Researcher: The target is ribosomal RNA large subunit methyltransferase H from Bacteroidota.

Target sequence: MKITLLAVGKTREAYLKEGQNEYLKRLFRYVPFEYRELPDVKGKNLKEEQIREKEAERIIRSIPAGDRIILFDERGEQYSSEGLARWLQRQMMEGSRNICLVIGGPYGFSSRVRKAADQELSLSRLTFSHQMVRLIILEQLYRAFTILKGEPYHHS

Starting minibinder sequence: GRLYIIKIIMEIQYNDSDEIIKKELEIEFTETPGQSLDDKIEEIIQELSKLARKEKFSAKTKLVIAPNGDPDEEEFVYYIVN

Computed backbone of the complex, before any changes:
Amino acid sequence: MKITLLAVGKTREAYLKEGQNEYLKRLFRYVPFEYRELPDVKGKNLKEEQIREKEAERIIRSIPAGDRIILFDERGEQYSSEGLARWLQRQMMEGSRNICLVIGGPYGFSSRVRKAADQELSLSRLTFSHQMVRLIILEQLYRAFTILKGEPYHHS
Amino acid sequence: GRLYIIKIIMEIQYNDSDEIIKKELEIEFTETPGQSLDDKIEEIIQELSKLARKEKFSAKTKLVIAPNGDPDEEEFVYYIVN
């Protein structure tokens, strides 16, 4: 199973890039993993729906064919660290399909992206900046793998 | 087919050294019915992986992919090559 993480927008803060690189390095040891940053929608006087639709075009084009599509959205299912690990194990056991995790832009997902999605997950009811949430997701995926492998990192 | 400019940015560390060597390459790629952008990306990573094993290094690798060379449409793809 391969995992693809798509994020709308670039990471610009140096400390966040450094953190992302650390967790990417760790994740590459557990699973075939790809992290992709998509361009922001640019243009003056664009309405939120126009931005969401342009983001949707880029997101859908970038999803690998045949992948299960998982959106990170505040209203998605929330798991404990152990629950996320069990969810991940289920993805690896139940199918031959790869998974594509998607972090949307600041205005959320279009209905077209939501209709394409197989599941929606939520990290927290708290709001995080778009750049910070990528680092948090990478860390949580790493934590989930350490739980599945019984490696020291997570404390119950 | 669609034209892409692909910039390959690497931070290379040889297995017997603590030194980080930075290297940057740029190529042009035009999609064909027989080779998609994803096929080309896989080819690049496979060739770098072969080289890394042969030359005994690892590399943090970033691909900057620009459709038609448009800097506003750039995508970043991240790998570790070893």

Modeller: All structures and binding effects here come from computation, not measurement.

Researcher: What does Asp38Asn do in the binder?

Modeller: It is predicted to bind far more tightly than the start and is carried forward. Asp38, in the first helix, forms a salt bridge with target Arg36. Asn38 hydrogen-bonds to that arginine and to the backbone of target Arg61, Ser62 and Ile63. An amide can donate hydrogen bonds as well as accept them, which may suit this site, though contacts elsewhere shift too.

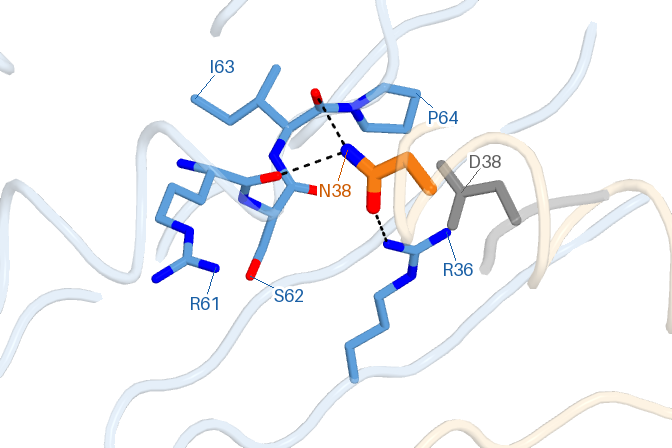
Binder Asp38Asn, with the old side chain gray, the new one orange, and target Arg36, Arg61, Ser62, Ile63 and Pro64 blue. In every panel, a dashed line is a polar contact in that particular model; a bond that most other predictions lack is treated as absent in the text.

Researcher: What about adding Lys60Phe/Ile80Gln?

Modeller: Predicted binding is stronger, so both substitutions stay. In the binder's third strand, Lys60 has no lasting target contact, whereas Phe60 rests against target Asn21, Leu24, Lys25 and Phe28. In the fourth strand, Gln80 keeps the isoleucine's contact with target Phe28 but not Lys25, which now pairs with binder Glu11. An aromatic ring plausibly suits this partly hydrophobic helical patch, but neither substitution is tested alone.

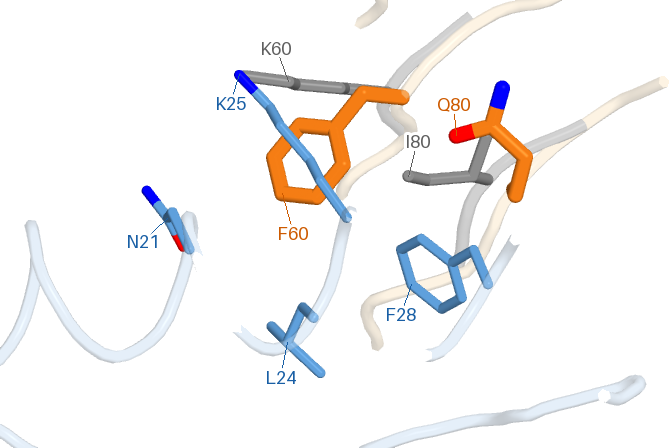
Lys60Phe/Ile80Gln with target Asn21, Leu24, Lys25 and Phe28.

Researcher: And Glu42Asp, in the binder's first helix?

Modeller: It scores level with the best design so far and is not kept. The shorter acid loses a salt bridge to target Lys2 and lies near the negatively charged target Glu34. That looks unfavorable, so the contacts do not explain the tie.

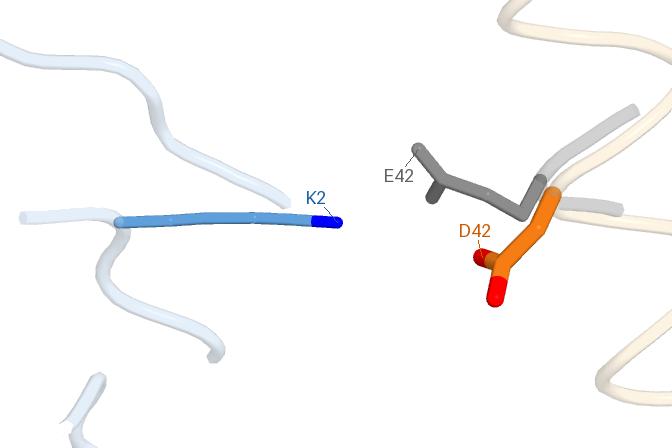
Glu42Asp with target Lys2.

Researcher: How does Glu73Phe/Glu75Phe fare?

Modeller: This design is predicted to bind far worse, and both glutamates remain. Binder Glu73, in a loop, pairs with target Arg58, and Glu75, in the fourth strand, with target Arg36. Both salt bridges vanish. Phe73 only grazes the target, while Phe75 lies against target Leu38 and Pro39 as the glutamate already does. The likely cost is lost charge pairing with little new packing in return.

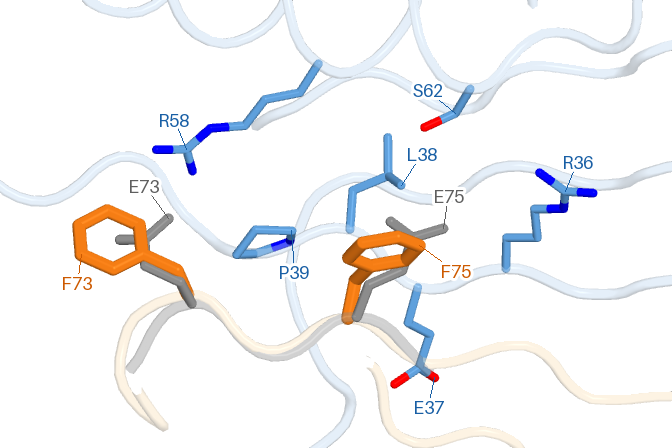
Glu73Phe/Glu75Phe with target residues including Arg36, Leu38, Pro39 and Arg58.

Researcher: What happens with Glu73Leu/Glu74Asn in that loop?

Modeller: Predicted binding is weaker, so the pair is dropped. Leu73 cannot form the salt bridge to target Arg58, and Asn74 loses the backbone hydrogen bond to target Lys10. Both merely brush the surface. This design and the previous one each remove binder Glu73, which suggests its charge matters without isolating it.

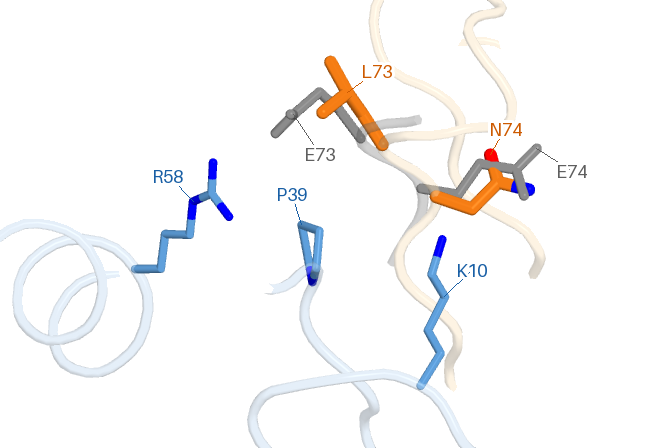
Glu73Leu/Glu74Asn with target Lys10, Pro39 and Arg58.

Researcher: What about Phe76Tyr in the binder's fourth strand?

Modeller: Predicted binding is about the same, and Phe76 stays. Either ring sits against target Lys10 and Glu37, and the main-chain hydrogen bond with Glu37 persists. The added hydroxyl appears to contribute little.

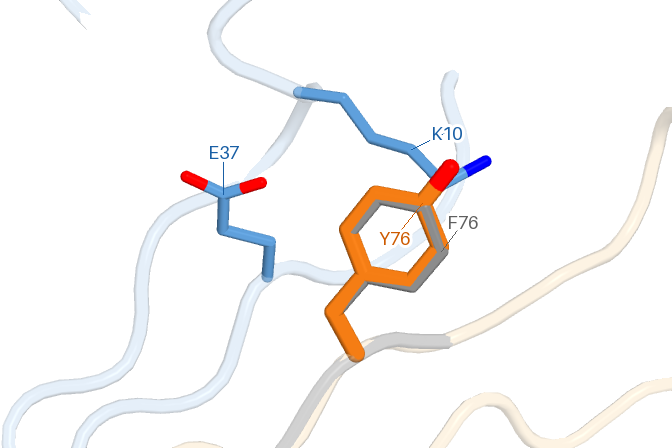
Phe76Tyr with target Lys10 and Glu37.

Researcher: And Ile45Gln/Asp72Trp?

Modeller: The pair scores alongside the best design so far and is not adopted. In the binder's first helix, Ile45 skims target Glu34, while Gln45 skims both Glu34 and Lys2. In the binder's loop, Trp72 leans on target Lys42 just as Asp72 does, so the large ring finds no new partner.

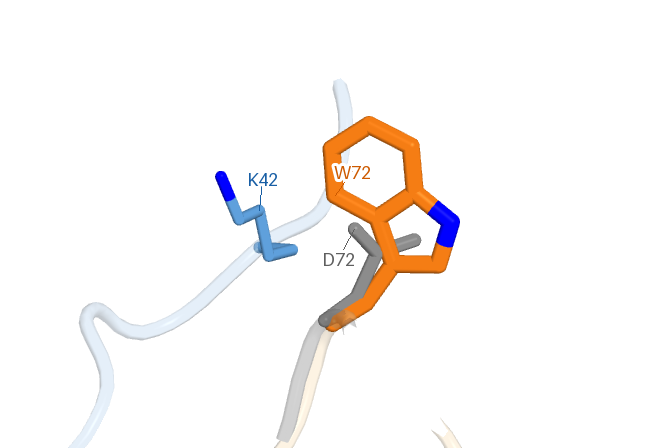
Asp72Trp with target Lys42.

Researcher: What does Ile45Gln do alone?

Modeller: It is predicted to bind better and is carried forward. Its contacts with target Lys2 and Glu34 remain faint and do not really explain the gain, although a polar amide may be more comfortable than isoleucine beside those charges. The comparison also implies that Asp72Trp cancels this benefit in the previous design.

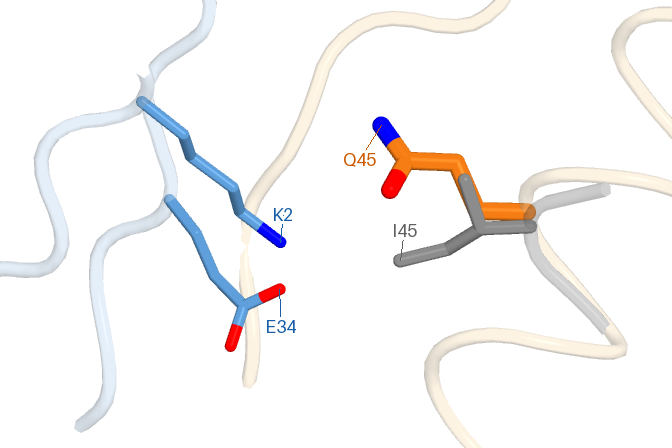
Ile45Gln with target Lys2 and Glu34.

Researcher: How about Pro71Tyr/Asp72Val in the binder's loop?

Modeller: It scores far below the best design so far and is set aside. Beforehand, Pro71 lightly touches target Lys10 and Asp72 rests on target Lys42. The variant cannot be placed reliably on the target, so its contacts are unknown. Proline restricts the backbone and aspartate often suits turns, so the loop may lose its shape, but neither substitution can be singled out.

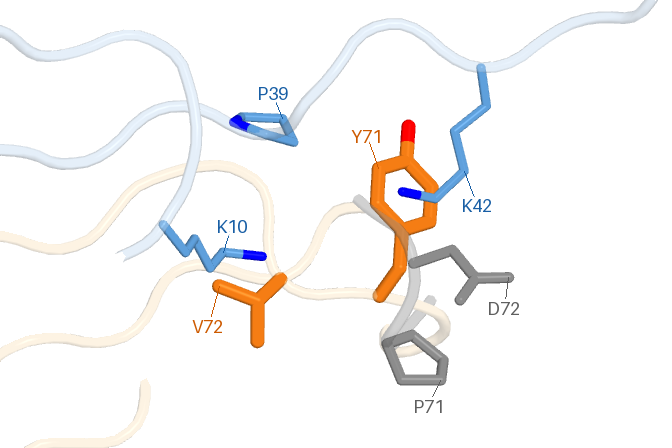
Pro71Tyr/Asp72Val laid onto the earlier design's pose, with target Lys10, Pro39 and Lys42.

Researcher: What comes of Arg2Glu/Gln80Trp?

Modeller: Predicted binding is essentially unchanged, and neither is kept. Binder Arg2, in a loop, lies near the similarly charged target Arg61. Glu2 removes that possible repulsion but finds no steady partner. Trp80 meets target Phe28 as Gln80 does, with no evident reward for its size.

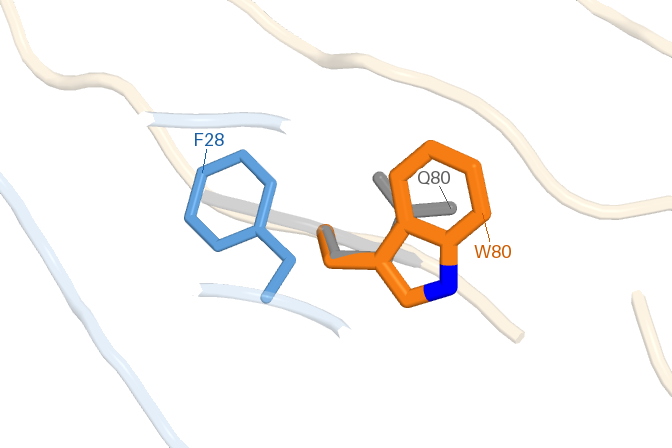
Gln80Trp with target Phe28.

Researcher: And Tyr79Phe/Gln80Leu, both in the fourth strand?

Modeller: This scores about even with the best design so far, which stands. Binder Tyr79 lies against target Glu34, whereas Phe79 only grazes target Phe28 and Phe33, and binder Gln45 gains a hydrogen bond to Glu34. Leu80 still contacts target Phe28. Position 80 seems tolerant, which points indirectly to Phe60 as the source of the earlier paired gain.

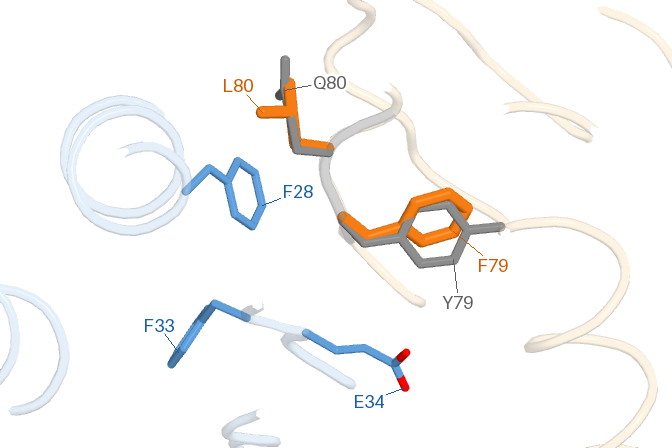
Tyr79Phe/Gln80Leu with target Phe28, Phe33 and Glu34.

Researcher: What does Leu37Asp do in the binder's first helix?

Modeller: It is predicted to bind about equally well, so Leu37 remains. The leucine has no consistent target contact, while Asp37 forms a salt bridge with target Arg61, and binder Arg2 is no longer close to that arginine. The new pairing may only repay the cost of taking water away from the charges.

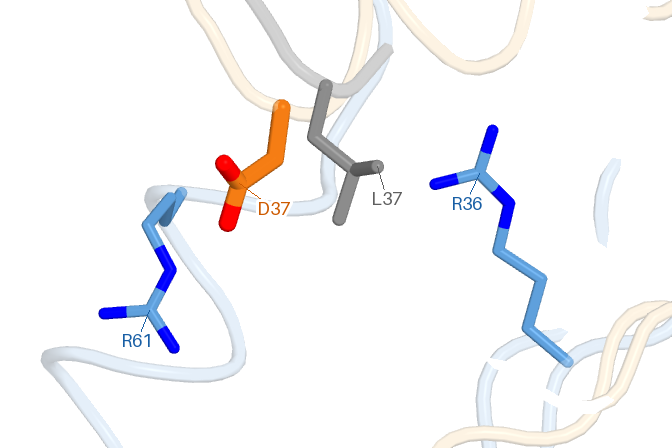
Leu37Asp with target Arg36 and Arg61.

Researcher: What about Tyr78Phe?

Modeller: Predicted binding holds steady, and Tyr78 is retained. In the binder's fourth strand, both rings nestle against target Leu24 and Tyr35, and both residues share a main-chain hydrogen bond with Tyr35. The binder's hydroxyl here seems dispensable.

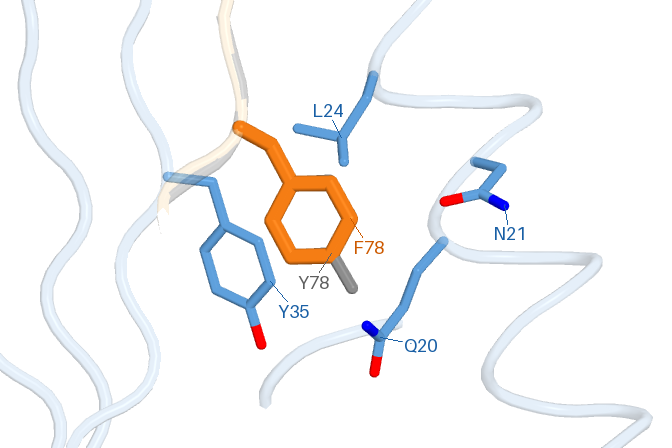
Tyr78Phe with target Gln20, Asn21, Leu24 and Tyr35.

Researcher: And Glu11Trp, in the binder's first strand?

Modeller: It scores much the same and is not taken up. Glu11's salt bridge with target Lys25 disappears, and the tryptophan makes no stable contact in its place. That charge pair apparently adds little.

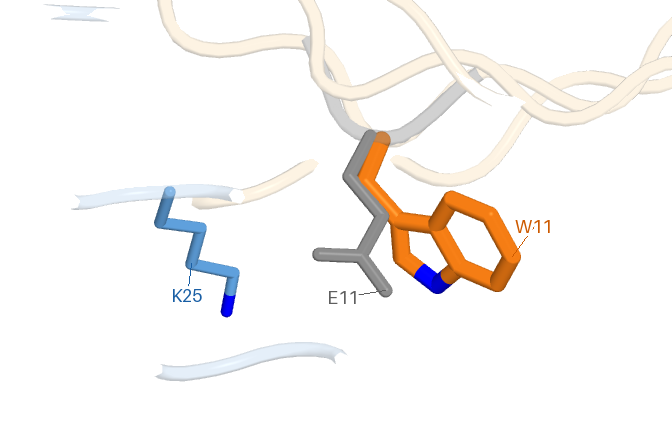
Glu11Trp with target Lys25.

Researcher: How does Ile41Glu fare?

Modeller: Predicted binding is similar, so Ile41 stays. From the binder's first helix, the isoleucine just reaches target Glu34 and Arg36. Glu41 forms a salt bridge with Arg36, but binder Asn38 loses its hydrogen bonds to that arginine and to the backbone of target Arg61. One interaction may simply be traded for others.

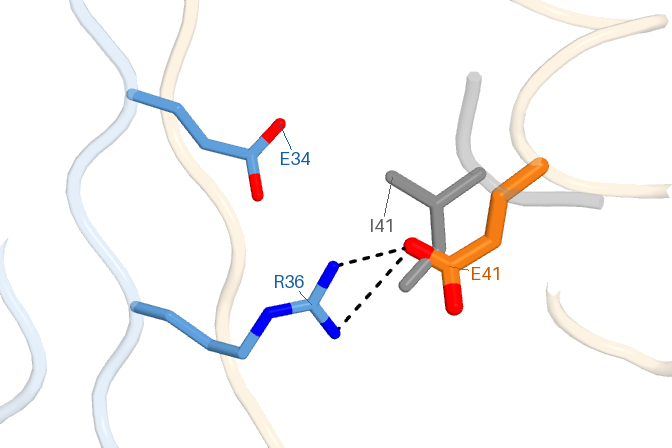
Ile41Glu with target Glu34 and Arg36.

Researcher: What happens with Val77Glu?

Modeller: It is predicted to bind far more weakly and is discarded. Val77, in the binder's fourth strand, fits against target Glu34 and Arg36. Glu77 gains a salt bridge with Arg36 but brings negative charge close to Glu34. Binder Asn38 also loses the same hydrogen bonds as with Ile41Glu. Since that design tolerates their loss, repulsion and lost packing at target Glu34 are the likelier causes here.

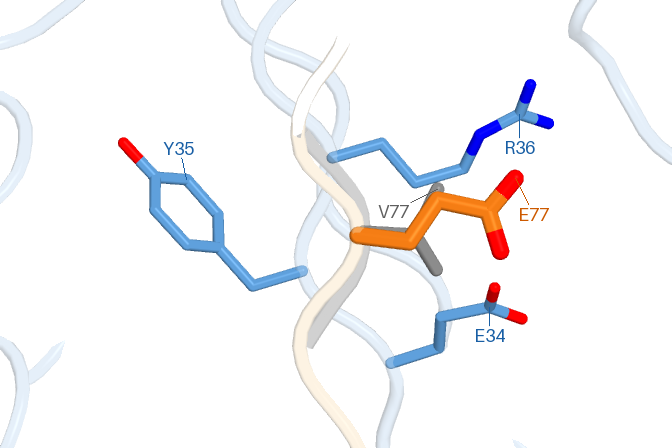
Val77Glu with target Glu34, Tyr35 and Arg36.

Researcher: What about Glu74Val in the binder's loop?

Modeller: It ties with the best design so far and is not carried forward. Val74 preserves the backbone hydrogen bond to target Lys10 and adds some packing there. The acid at 74 therefore seems unnecessary, so the decline with Glu73Leu/Glu74Asn more likely reflects losing Glu73 or that backbone bond.

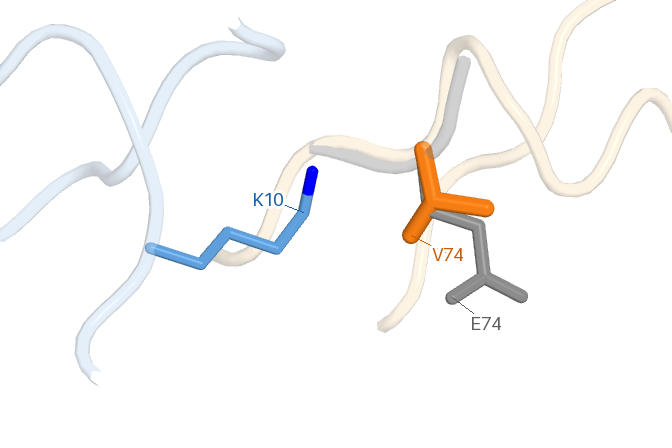
Glu74Val with target Lys10.

Researcher: And Glu75Tyr?

Modeller: Predicted binding hardly moves, and Glu75 stays. Tyr75 gives up salt bridges to target Arg36 and Arg61 but still covers target Leu38 and Pro39. New contacts may compensate: binder Tyr4 and Glu31 engage target Arg61, and binder Asn38 bonds to the backbone of target Ile63. A ring is thus tolerated at 75, adding to the suspicion that Glu73Phe/Glu75Phe suffers from losing Glu73.

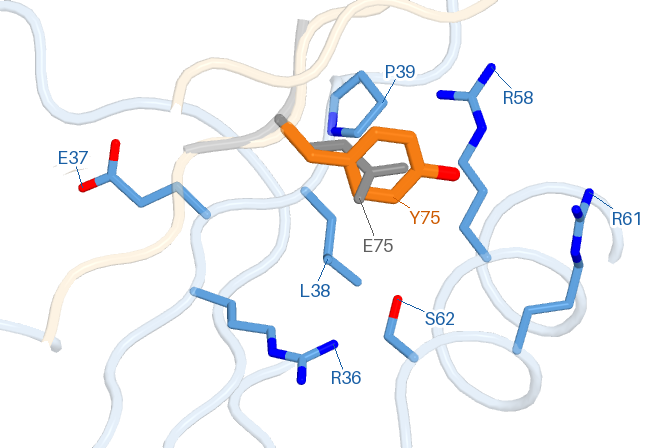
Glu75Tyr with target residues including Arg36, Leu38, Pro39 and Arg61.

Researcher: What does Phe76Leu do?

Modeller: It is predicted to bind about as tightly, and Phe76 is kept. Leu76 maintains the packing against target Lys10 and Glu37 and the main-chain bond with Glu37, so an aromatic ring seems optional. Binder Glu74 loses its backbone bond to target Lys10 without evident cost, suggesting that bond is not essential either.

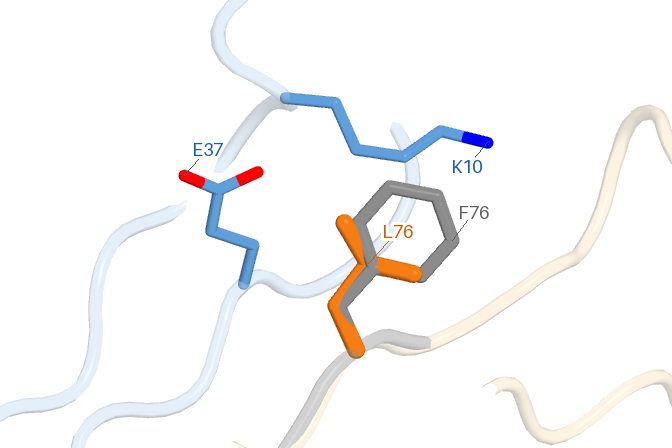
Phe76Leu with target Lys10 and Glu37.

Researcher: Which design is best overall?

Modeller: The one carrying Asp38Asn/Ile45Gln/Lys60Phe/Ile80Gln. It is predicted to bind far better than the start, with a confidently modelled interface.

Its sequence: GRLYIIKIIMEIQYNDSDEIIKKELEIEFTETPGQSLNDKIEEIQQELSKLARKEKFSAFTKLVIAPNGDPDEEEFVYYQVN

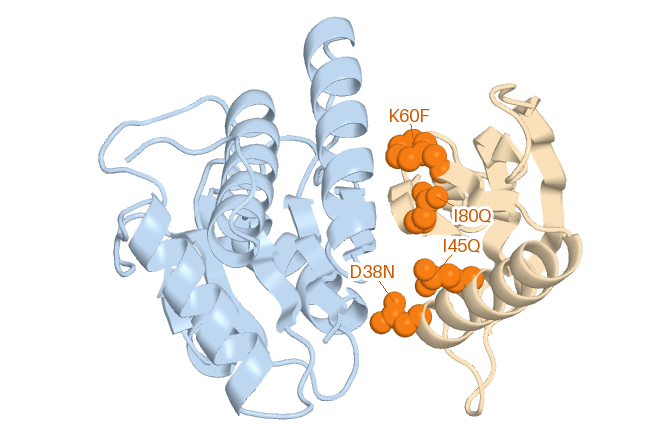
The whole final complex, with the target pale blue, the binder pale orange and side chains that differ from the start as orange spheres.

Researcher: What does this target want from a binder?

Modeller: The predictions favor a binder strand paired with the target's strand, through main-chain bonds from positions 76 and 78 to target Glu37 and Tyr35. Position 76 accepts phenylalanine, tyrosine or leucine, and 78 either tyrosine or phenylalanine. Between them, a small nonpolar valine at 77 is strongly preferred to glutamate.

Around that strand, they favor neutral amides in the binder's helix: Asn38 beside target Arg36 and the backbone around Arg61, and Gln45 near target Lys2 and Glu34. Binder Phe60, introduced together with Gln80, covers the target helix at Leu24 and Phe28. An acid at binder position 73, facing target Arg58, also appears valuable, though that evidence comes only from paired substitutions.

They disfavor an acid at 77 beside target Glu34, replacing binder Pro71 and Asp72 together, and probably tryptophan at 72. Extra salt bridges from binder positions 37 or 41, or more bulk at 80, bring no predicted gain in the designs that carry them.